# Notebook on a minibinder for Endoribonuclease YbeY

## The starting design and how it sat

The target was YbeY, a bacterial endoribonuclease that takes part in RNA processing. The binder was a 69-residue minibinder.

Target sequence: MAVLIKNSQRLMKLNRSAIARVTGELLASLKLDDRDLSILLVDDRKIAVMNRDFFGKDRPTNVISFSYLDGMPGEAVGDIIISVERADDEAREADIPFYERLFGLIVHGLVHIMGYDHVKGASEARKMRYREKKLMGLVLEHPVFRALVE

Starting binder sequence: MSKKFDKLFQLLRGEVKEILKENPHIDDPDEVYDLLVERLKEKGLFSDDPSFLPAARFAVSYLYIMFFK

Here is the predicted structure of the unmutated complex.
Amino acid sequence: MAVLIKNSQRLMKLNRSAIARVTGELLASLKLDDRDLSILLVDDRKIAVMNRDFFGKDRPTNVISFSYLDGMPGEAVGDIIISVERADDEAREADIPFYERLFGLIVHGLVHIMGYDHVKGASEARKMRYREKKLMGLVLEHPVFRALVE
Amino acid sequence: MSKKFDKLFQLLRGEVKEILKENPHIDDPDEVYDLLVERLKEKGLFSDDPSFLPAARFAVSYLYIMFFK
Repeated sequence: MAVLIKNSQRLMKLNRSAIARVTGELLASLKLDDRDLSILLVDDRKIAVMNRDFFGKDRPTNVISFSYLDGMPGEAVGDIIISVERADDEAREADIPFYERLFGLIVHGLVHIMGYDHVKGASEARKMRYREKKLMGLVLEHPVFRALVE
Repeated sequence: MSKKFDKLFQLLRGEVKEILKENPHIDDPDEVYDLLVERLKEKGLFSDDPSFLPAARFAVSYLYIMFFK
């Protein structure tokens, strides 16, 4: 299993090894630690282009994810693209640490990779929120995460 | 995210990786893109959907950044 993180923005310096370690433990909790995950960190401009190109939505978003959960063995389990610029803005607006918001977006992407789709109704939406809360609990208690925000 | 976009990106991701594996000396993403379009046409996987070509160009850029740069 490998969490591959690529920083394709210059607005913020990021601790990629810490992000990979915490995210790897999230994958292990989902029993996906034998799969690879790729995370691309971009700015608002880049993610808005991606959102338009793939989904026809002409506005920025904070996270895009692609799921390969039902793909062939040995393939990556997904790709997650995050605007760190949007994450930073949202963290400031909510008065929380940047890395708390960043991991919130990673968790959201992982839940989408697992196939918990809001469109399938209120019961599935509640399951998604429960799963996100459980994963975020693991993040908030993780000593590497705490070192990032303290 | 729609499952069709997941499958589209997964397809493009795999084809770009094969092209780069077969052509390790290429360092021009536009050349990789041209090969991708030809490869998809030969396999009957080319689509007239207007988002197809921009998605293919993004897949080339993404994989180049993630795995070769």

Every structure and every binding outcome in these notes is a computational prediction, not a laboratory measurement. Whether any of these designs really binds is unknown.

The starting design laid two helices, helix 1 and helix 3, across the target. From helix 1, Phe5 and Phe9 met the target's Phe54, with Phe5 also on Phe55 and Phe9 also on Phe66 and Tyr68. Asp6 hydrogen-bonded to the backbone of the target's Ser67, Gln10 lay on Tyr68, and Arg13 formed a salt bridge with Asp79. From helix 3, Ala55 and Phe58 approached the target's Phe54, Tyr62 reached Leu40 and Asp79, and Met66 lay over the strand residues Leu4, Lys6, Ser38 and Leu40. Met1 touched the target's Phe55 and Ile64, and the backbone of Lys69 hydrogen-bonded to Lys6.

## Tyr68, Asp79 and the phenylalanine corner

The first candidate carried Q10L + Y62F. Gln10 had rested on the target's Tyr68, while Tyr62 had touched Leu40 and Asp79 and hydrogen-bonded to Asp79. The Q10L + Y62F variant bound the target better, probably, and was carried forward. Leu10 stayed on Tyr68. Phe62 kept Leu40 and Asp79 in reach and added Ile81, but gave up the hydrogen bond. A likely reason is that a ring without a hydroxyl suits the greasy Leu40 and Ile81, though the two substitutions were not separated.

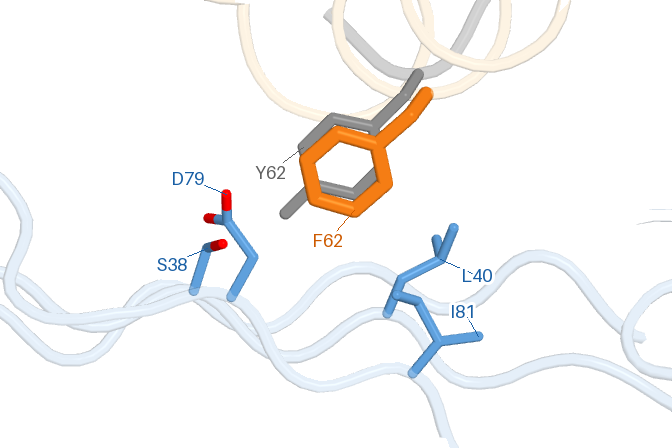
Close-up of Y62F, with the old side chain in gray, the new one in orange and the target's Ser38, Leu40, Asp79 and Ile81 in blue. Each close-up shows one of several predicted models, with close polar atoms joined by dashes; some don't hold up in repeat predictions, and the text doesn't count them.

The next candidate combined M1N + F5E + F58G. Met1 had touched the target's Phe55, Phe5 had covered Phe54 and Phe55, and Phe58 had filled space against Met50, Phe54 and Phe66. When M1N + F5E + F58G was introduced into the best design so far, binding to the target was predicted to be greatly improved, and this became the new best. Asn1 now touched Phe55 and Phe66, and its side chain hydrogen-bonded to the backbone of Ser65. Glu5 kept its two phenylalanine neighbors, while Gly58 made only marginal contact. Nearby, binder Ala59 came against target Phe54, and Ala55 gained a backbone-to-backbone hydrogen bond with Asp53. Asn1's new hydrogen bond, which methionine's side chain could not make, may have helped, but no variant isolated it.

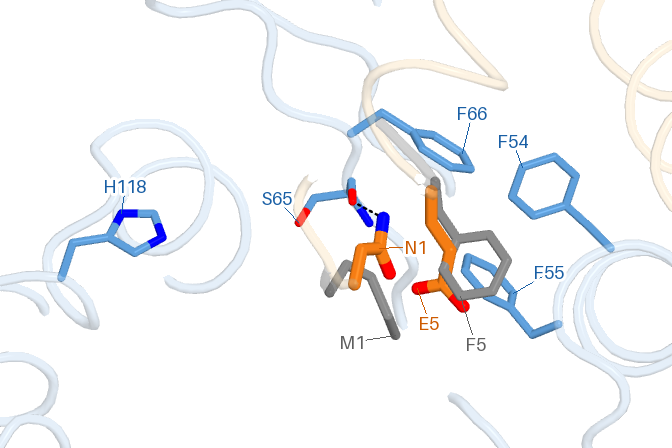
Close-up of M1N and F5E, with the target's Phe54, Phe55, Ser65, Phe66 and His118.

## Ser67, Leu40 and the start of helix 3

The following candidate carried D6I + K69A. Asp6 had sat against the target's Phe66 and Ser67, its side chain hydrogen-bonded to the Ser67 backbone; Lys69 had made only slight contact with Lys6. Within the binder, the D6I + K69A change was predicted to decrease affinity for the target sharply, so the best design so far was kept. The model found no placement it could trust, so new contacts could not be read. Isoleucine's side chain cannot form the hydrogen bond that Asp6 made, which may have contributed.

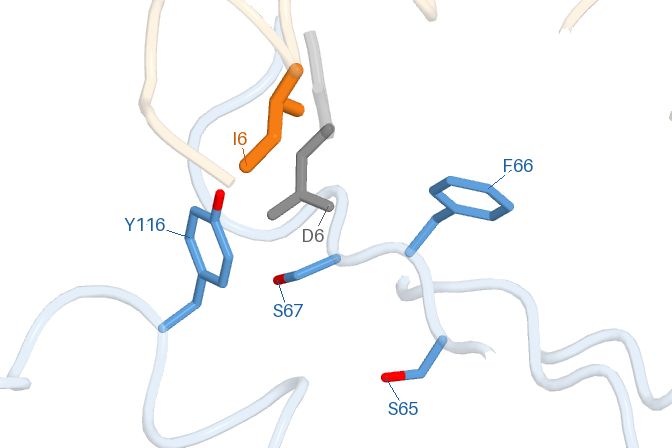
Close-up of D6I, with the target's Ser65, Phe66, Ser67 and Tyr116.

Another candidate combined D6Q + P54R + F62D. Asp6 still held Ser67 as before, Pro54 grazed the target's Asp53, and Phe62 was surrounded by Leu40, Val42, Lys46, Met50 and Ile81. The D6Q + P54R + F62D variant bound the target much worse, probably, and was set aside. Again there was no dependable placement to inspect. One plausible cause is the negative charge of Asp62 among mostly greasy neighbors, but the other two substitutions could also have mattered.

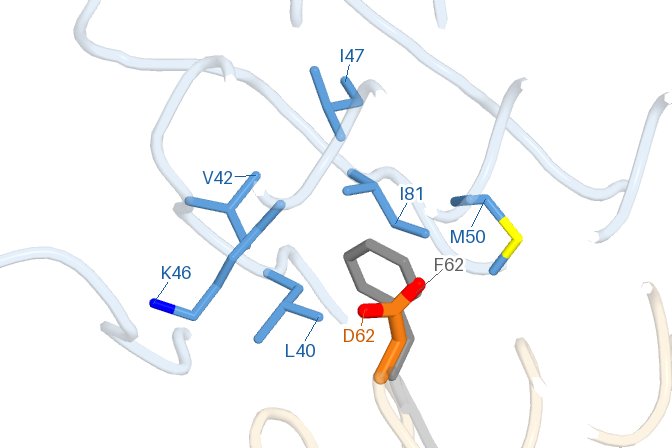
Close-up of F62D, laid onto the earlier design's pose, with the target's Leu40, Val42, Lys46, Ile47, Met50 and Ile81.

The next candidate carried G14R + P54G + A59M. Gly14 had no steady target contact, Pro54 only grazed Asp53, and Ala59 touched Phe54. When G14R + P54G + A59M was introduced into the best design so far, binding to the target was predicted to be improved, and the candidate was carried forward. The binder shifted in the model. Arg14 formed a salt bridge with the target's Glu75, Gly54 lay lightly near Asp53 and Phe54, and Met59 stayed on Phe54. Phe62 regained Asp79 and Met66 regained Leu4, while Glu5 lost both phenylalanines and Asp6 lost its hydrogen bond. The longer, greasy Met59 may suit Phe54 better than alanine did, although the substitutions came together.

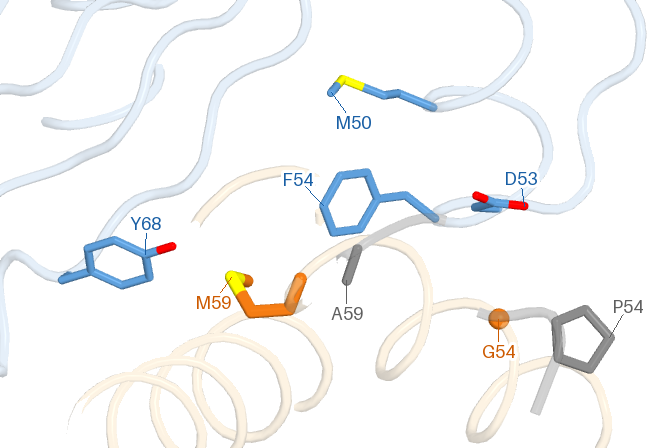
Close-up of A59M and P54G, with the target's Met50, Asp53, Phe54 and Tyr68.

## The Phe62 and Met66 face of helix 3

A further candidate combined A55K + F62I + M66I. Ala55 had lightly touched the target's Asp53 and Phe54; Phe62 had covered Leu40, Asp79 and Ile81; Met66 had spread over Leu4, Ile5, Lys6, Ser38, Ile39 and Leu40. Within the binder, the A55K + F62I + M66I change was not predicted to alter affinity for the target noticeably, and the best design so far stayed in place. Lys55 hydrogen-bonded to the Phe54 backbone through its side chain and to Asp53 backbone to backbone. Ile62 met Leu40, Phe54, Phe66 and Ile81, and Ile66 kept Ser38 and Leu40. Both isoleucines remained greasy, which may be why this face tolerated them in this combination.

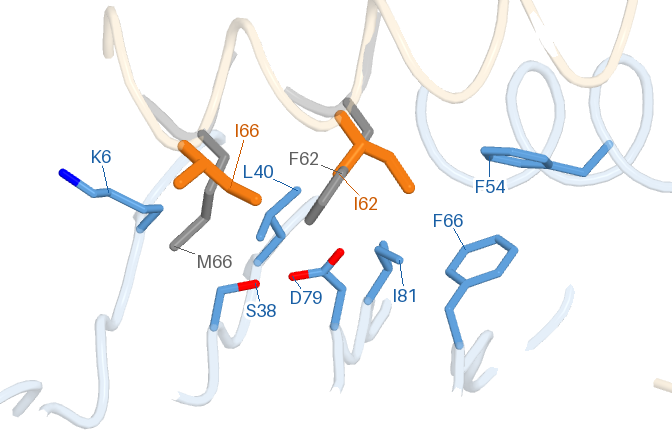
Close-up of F62I and M66I, with the target's Lys6, Ser38, Leu40, Phe54, Phe66, Asp79 and Ile81.

The next candidate carried L10W + F62R + M66L. Leu10 had lain on the target's Tyr68, while Phe62 and Met66 had the neighbors just described for the best design so far. The L10W + F62R + M66L variant bound the target much worse, probably, and was not carried forward. The model offered no reliable placement. A charged arginine is a poor match for Leu40 and Ile81, a possible cause even with Asp79 nearby, but the trial could not single it out.

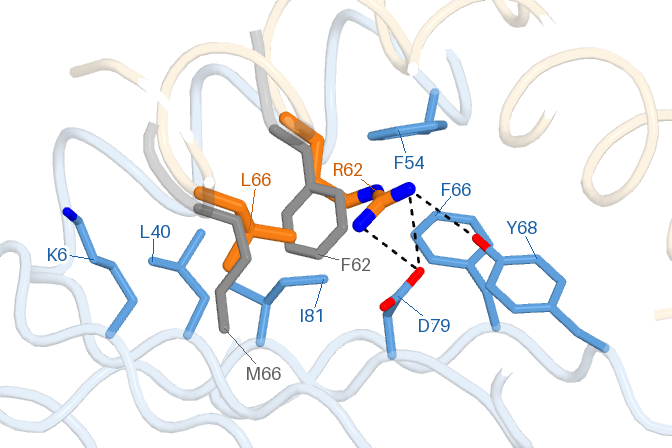
Close-up of F62R and M66L, with the target's Lys6, Leu40, Phe54, Phe66, Tyr68, Asp79 and Ile81.

## Helix 1 along Tyr68, Glu75 and Asp79

The next candidate carried K17L + L63V. Neither Lys17 on helix 1 nor Leu63 on helix 3 had a steady contact with the target. When K17L + L63V was introduced into the best design so far, binding to the target was predicted to be improved, and the candidate became the new best. Leu17 and Val63 did not touch the target either. Asp6 regained contact with Ser67, and Phe67 lost Leu4. These small changes do not explain the gain.

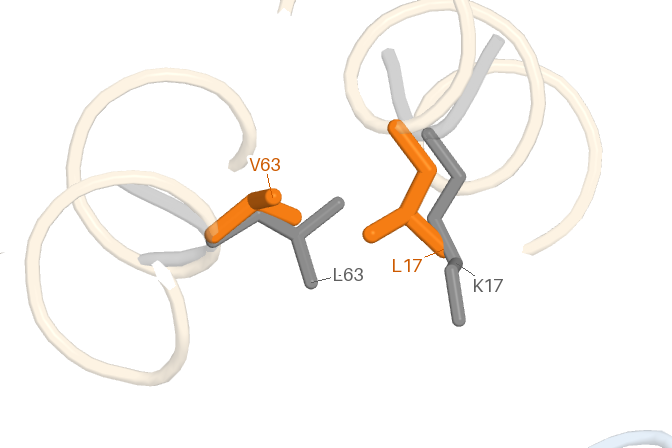
Close-up of K17L and L63V, with no target residue close enough to be drawn.

Another candidate combined D6E + R13M + F62L. Asp6 had touched the target's Ser67, Arg13 had lain along Tyr68 with a salt bridge to Asp79, and Phe62 had covered Leu40, Asp79 and Ile81. Within the binder, the D6E + R13M + F62L change was predicted to decrease affinity for the target sharply, and it was dropped. No trustworthy placement emerged. Methionine has no charge to pair with Asp79, which may be part of the reason; the trial did not separate the three effects.

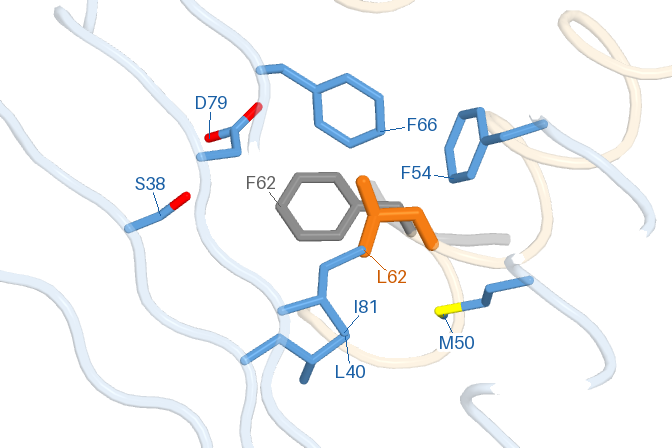
Close-up of F62L, laid onto the earlier design's pose, with the target's Ser38, Leu40, Met50, Phe54, Phe66, Asp79 and Ile81.

The following candidate carried L10Y + R14I. Leu10 had rested on the target's Tyr68, and Arg14 had formed the salt bridge with Glu75. The L10Y + R14I variant bound the target about equally, probably, so the best design so far was retained. Tyr10 stayed on Tyr68 and hydrogen-bonded to Glu75, while Ile14 touched nothing steadily. Tyr10's new hydrogen bond to Glu75 may have made up for the lost salt bridge.

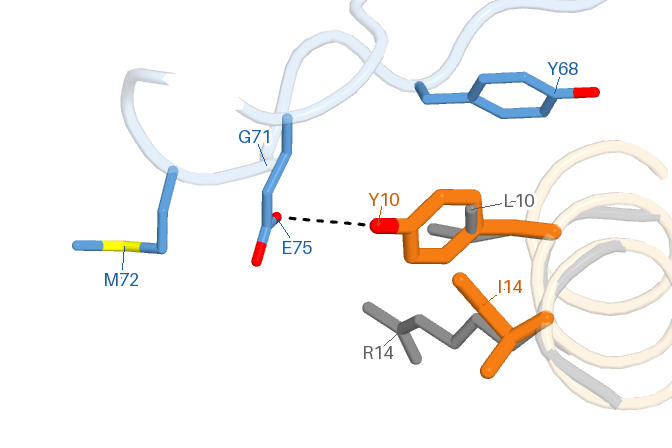
Close-up of L10Y and R14I, with the target's Tyr68, Gly71, Met72 and Glu75.

The next candidate combined F9Q + L10K + R13I. Phe9 had nestled among the target's Phe54, Phe55 and Phe66, Leu10 had covered Tyr68, and Arg13 had paired with Asp79. When F9Q + L10K + R13I was introduced into the best design so far, binding to the target was predicted to be greatly weakened, and the change was not kept. The model gave no usable placement. Polar Gln9 would suit three aromatic neighbors less well than phenylalanine, one possible contribution among three.

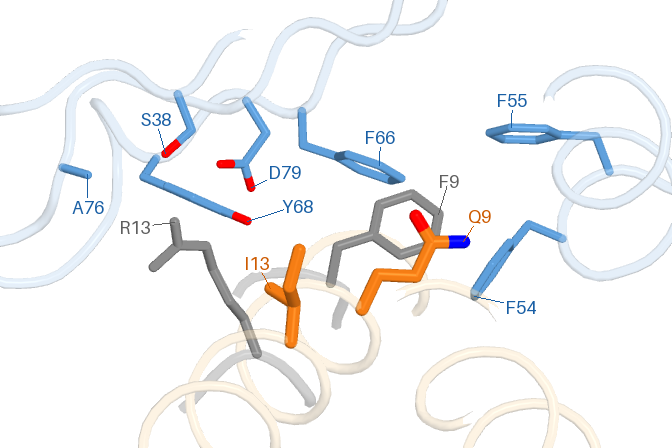
Close-up of F9Q and R13I, with the target's Ser38, Phe54, Phe55, Phe66, Tyr68, Ala76 and Asp79.

Another candidate carried L10W + M59F. Leu10 had covered the target's Tyr68 and Met59 had touched Phe54. Within the binder, the L10W + M59F change was not predicted to alter affinity for the target noticeably, and the best design so far remained. Trp10 reached Tyr68, Met72 and Pro73, and its side chain hydrogen-bonded to the Pro73 backbone; Phe59 met Phe54 and Phe66. Meanwhile, Asn1 lost Phe55 and its hydrogen bond to Ser65, and Asp6 exchanged Ser67 for Met72. The contacts won by the larger side chains may have been offset by those losses.

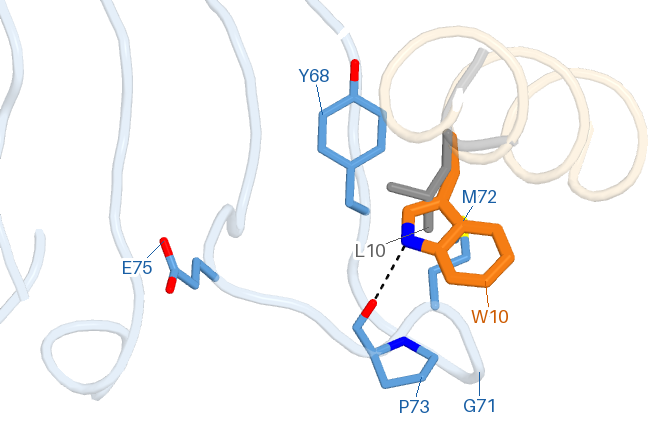
Close-up of L10W, with the target's Tyr68, Gly71, Met72, Pro73 and Glu75.

The next candidate combined F9W + G54T + F62A. Phe9 had its three phenylalanine neighbors, Gly54 lightly brushed the target's Asp53 and Phe54, and Phe62 covered Leu40, Asp79 and Ile81. The F9W + G54T + F62A variant bound the target much worse, probably, and was rejected. Trp9 touched Phe54, Phe66 and Tyr68 and hydrogen-bonded to Tyr68 and Asp79, while Thr54 met Asp53. Ala62 touched only Met50, Met59 lost Phe54, and Met66 lost Leu4 and Ile5. Alanine is probably too small to fill the place of Phe62, though the effect was not isolated.

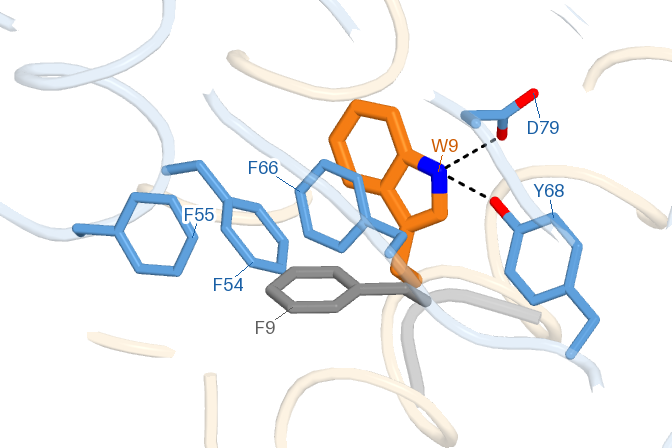
Close-up of F9W, with the target's Phe54, Phe55, Phe66, Tyr68 and Asp79.

## The chain ends and the Asp79 edge

The following candidate carried N1F + F67S. Asn1 had touched the target's Phe55 and hydrogen-bonded to the Ser65 backbone; Phe67 had lain loosely near Leu4 and Ser38. When N1F + F67S was introduced into the best design so far, binding to the target was predicted to be weakened, and the candidate was not adopted. Phe1 met Phe55 and His112 but lost the hydrogen bond, which its side chain cannot make. Ser67 had no steady contact, and Met66 lost Ile5. The lost hydrogen bond may have mattered, but either substitution could be responsible.

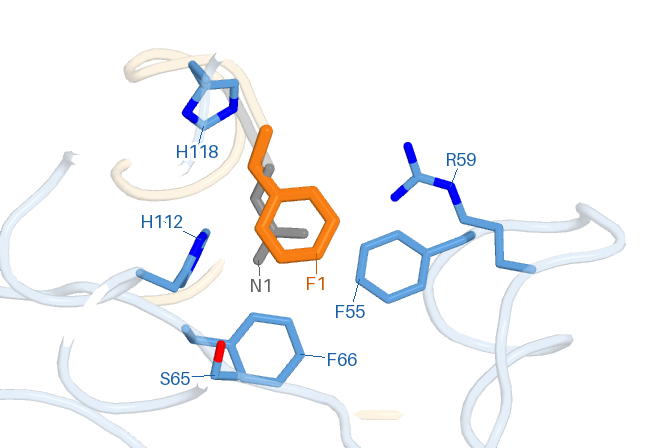
Close-up of N1F, with the target's Phe55, Arg59, Ser65, Phe66, His112 and His118.

The next candidate carried K4E + K69Q. Lys4 had no steady target contact, and Lys69 hydrogen-bonded to the target's Lys6 through its backbone. Within the binder, the K4E + K69Q change was not predicted to alter affinity for the target noticeably, so the best design so far was kept. Glu4 still touched nothing, and Gln69 preserved the backbone hydrogen bond. That bond does not depend directly on the side chain, which fits the result.

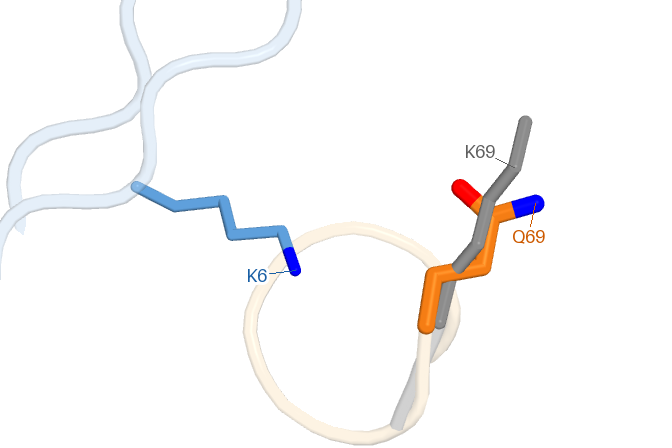
Close-up of K69Q, with the target's Lys6.

Another candidate combined L10M + R14K + K69E. Leu10 had covered the target's Tyr68, Arg14 had paired with Glu75, and Lys69 had used its backbone to hold Lys6. The L10M + R14K + K69E variant bound the target about equally, probably, and did not replace the best design so far. Met10 stayed on Tyr68, Lys14 made no steady contact, and Glu69 kept the backbone hydrogen bond. One greasy side chain replaced another over Tyr68, which may help explain the small effect.

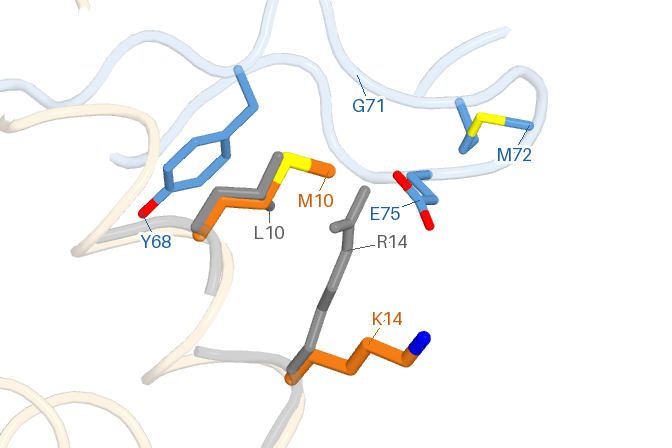
Close-up of L10M and R14K, with the target's Tyr68, Gly71, Met72 and Glu75.

The next candidate carried R13H + M66I. Arg13 had lain on the target's Tyr68 and paired with Asp79, while Met66 had spread across Leu4, Ile5, Lys6, Ser38, Ile39 and Leu40. When R13H + M66I was introduced into the best design so far, binding to the target was predicted to be greatly weakened, and the best design so far stood. The model produced no dependable placement. Histidine is often uncharged and so a less certain partner for Asp79. M66I had been tolerated beside A55K and F62I, which casts more suspicion on R13H without proving it.

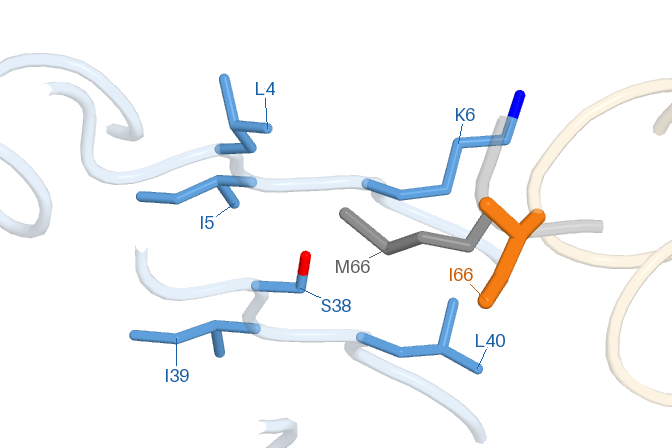
Close-up of M66I, with the target's Leu4, Ile5, Lys6, Ser38, Ile39 and Leu40.

## The best design and what this target wants

The overall best was the candidate that introduced K17L + L63V, together with the substitutions carried forward before it. It was predicted to bind far better than the starting design.

Final binder sequence: NSKKEDKLFLLLRREVLEILKENPHIDDPDEVYDLLVERLKEKGLFSDDPSFLGAARGMVSFVYIMFFK

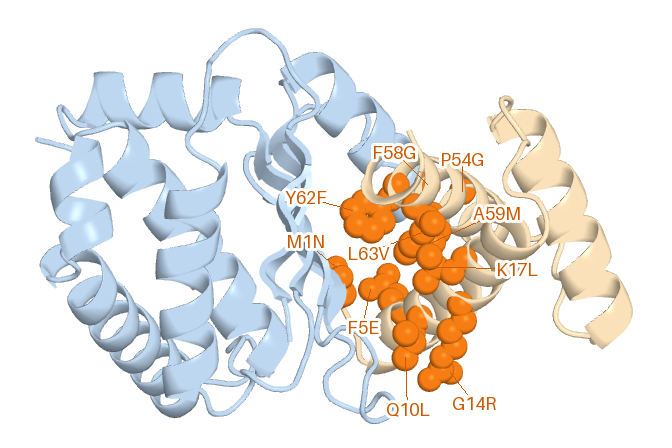
The whole final complex, with the target in pale blue, the binder in pale orange and the side chains that differ from the start shown as orange spheres.

The predictions favor a binder that sets greasy side chains against the target's Phe54, Phe66, Leu40 and Ile81, framed by a few well-placed polar ones. At position 9, phenylalanine is the safest choice: glutamine and tryptophan both appeared only in much weaker combinations. At position 62, phenylalanine served well and isoleucine was tolerated in one combination, whereas aspartate, arginine, alanine and leucine all came with large predicted losses, each alongside other substitutions.

Arg13, facing the target's Asp79, is worth keeping. Methionine, isoleucine and histidine there all accompanied large losses, though never alone. Asp6 also deserves caution, since isoleucine, glutamine and glutamate each appeared in much weaker sets. Its hydrogen bond to Ser67 cannot be the whole explanation, because the design improved even when that bond was lost.

Position 10 wants a side chain that can cover Tyr68: leucine, methionine, tyrosine and tryptophan each appeared in at least one well-tolerated combination, while lysine was tried only in a poor one. Position 59 accepts methionine or phenylalanine against Phe54. Methionine at 66 covers the strand broadly; isoleucine gave mixed results depending on its companions. Asn1 is a reasonable choice near Ser65, with phenylalanine there less favored but not tested alone.

Other positions leave more freedom. Arg14 can apparently be replaced despite its salt bridge with Glu75, and position 69 accepts glutamine or glutamate while its backbone holds Lys6. Above all, the predictions advise against placing charge at position 62, shrinking it to alanine, or giving up the positive charge at position 13.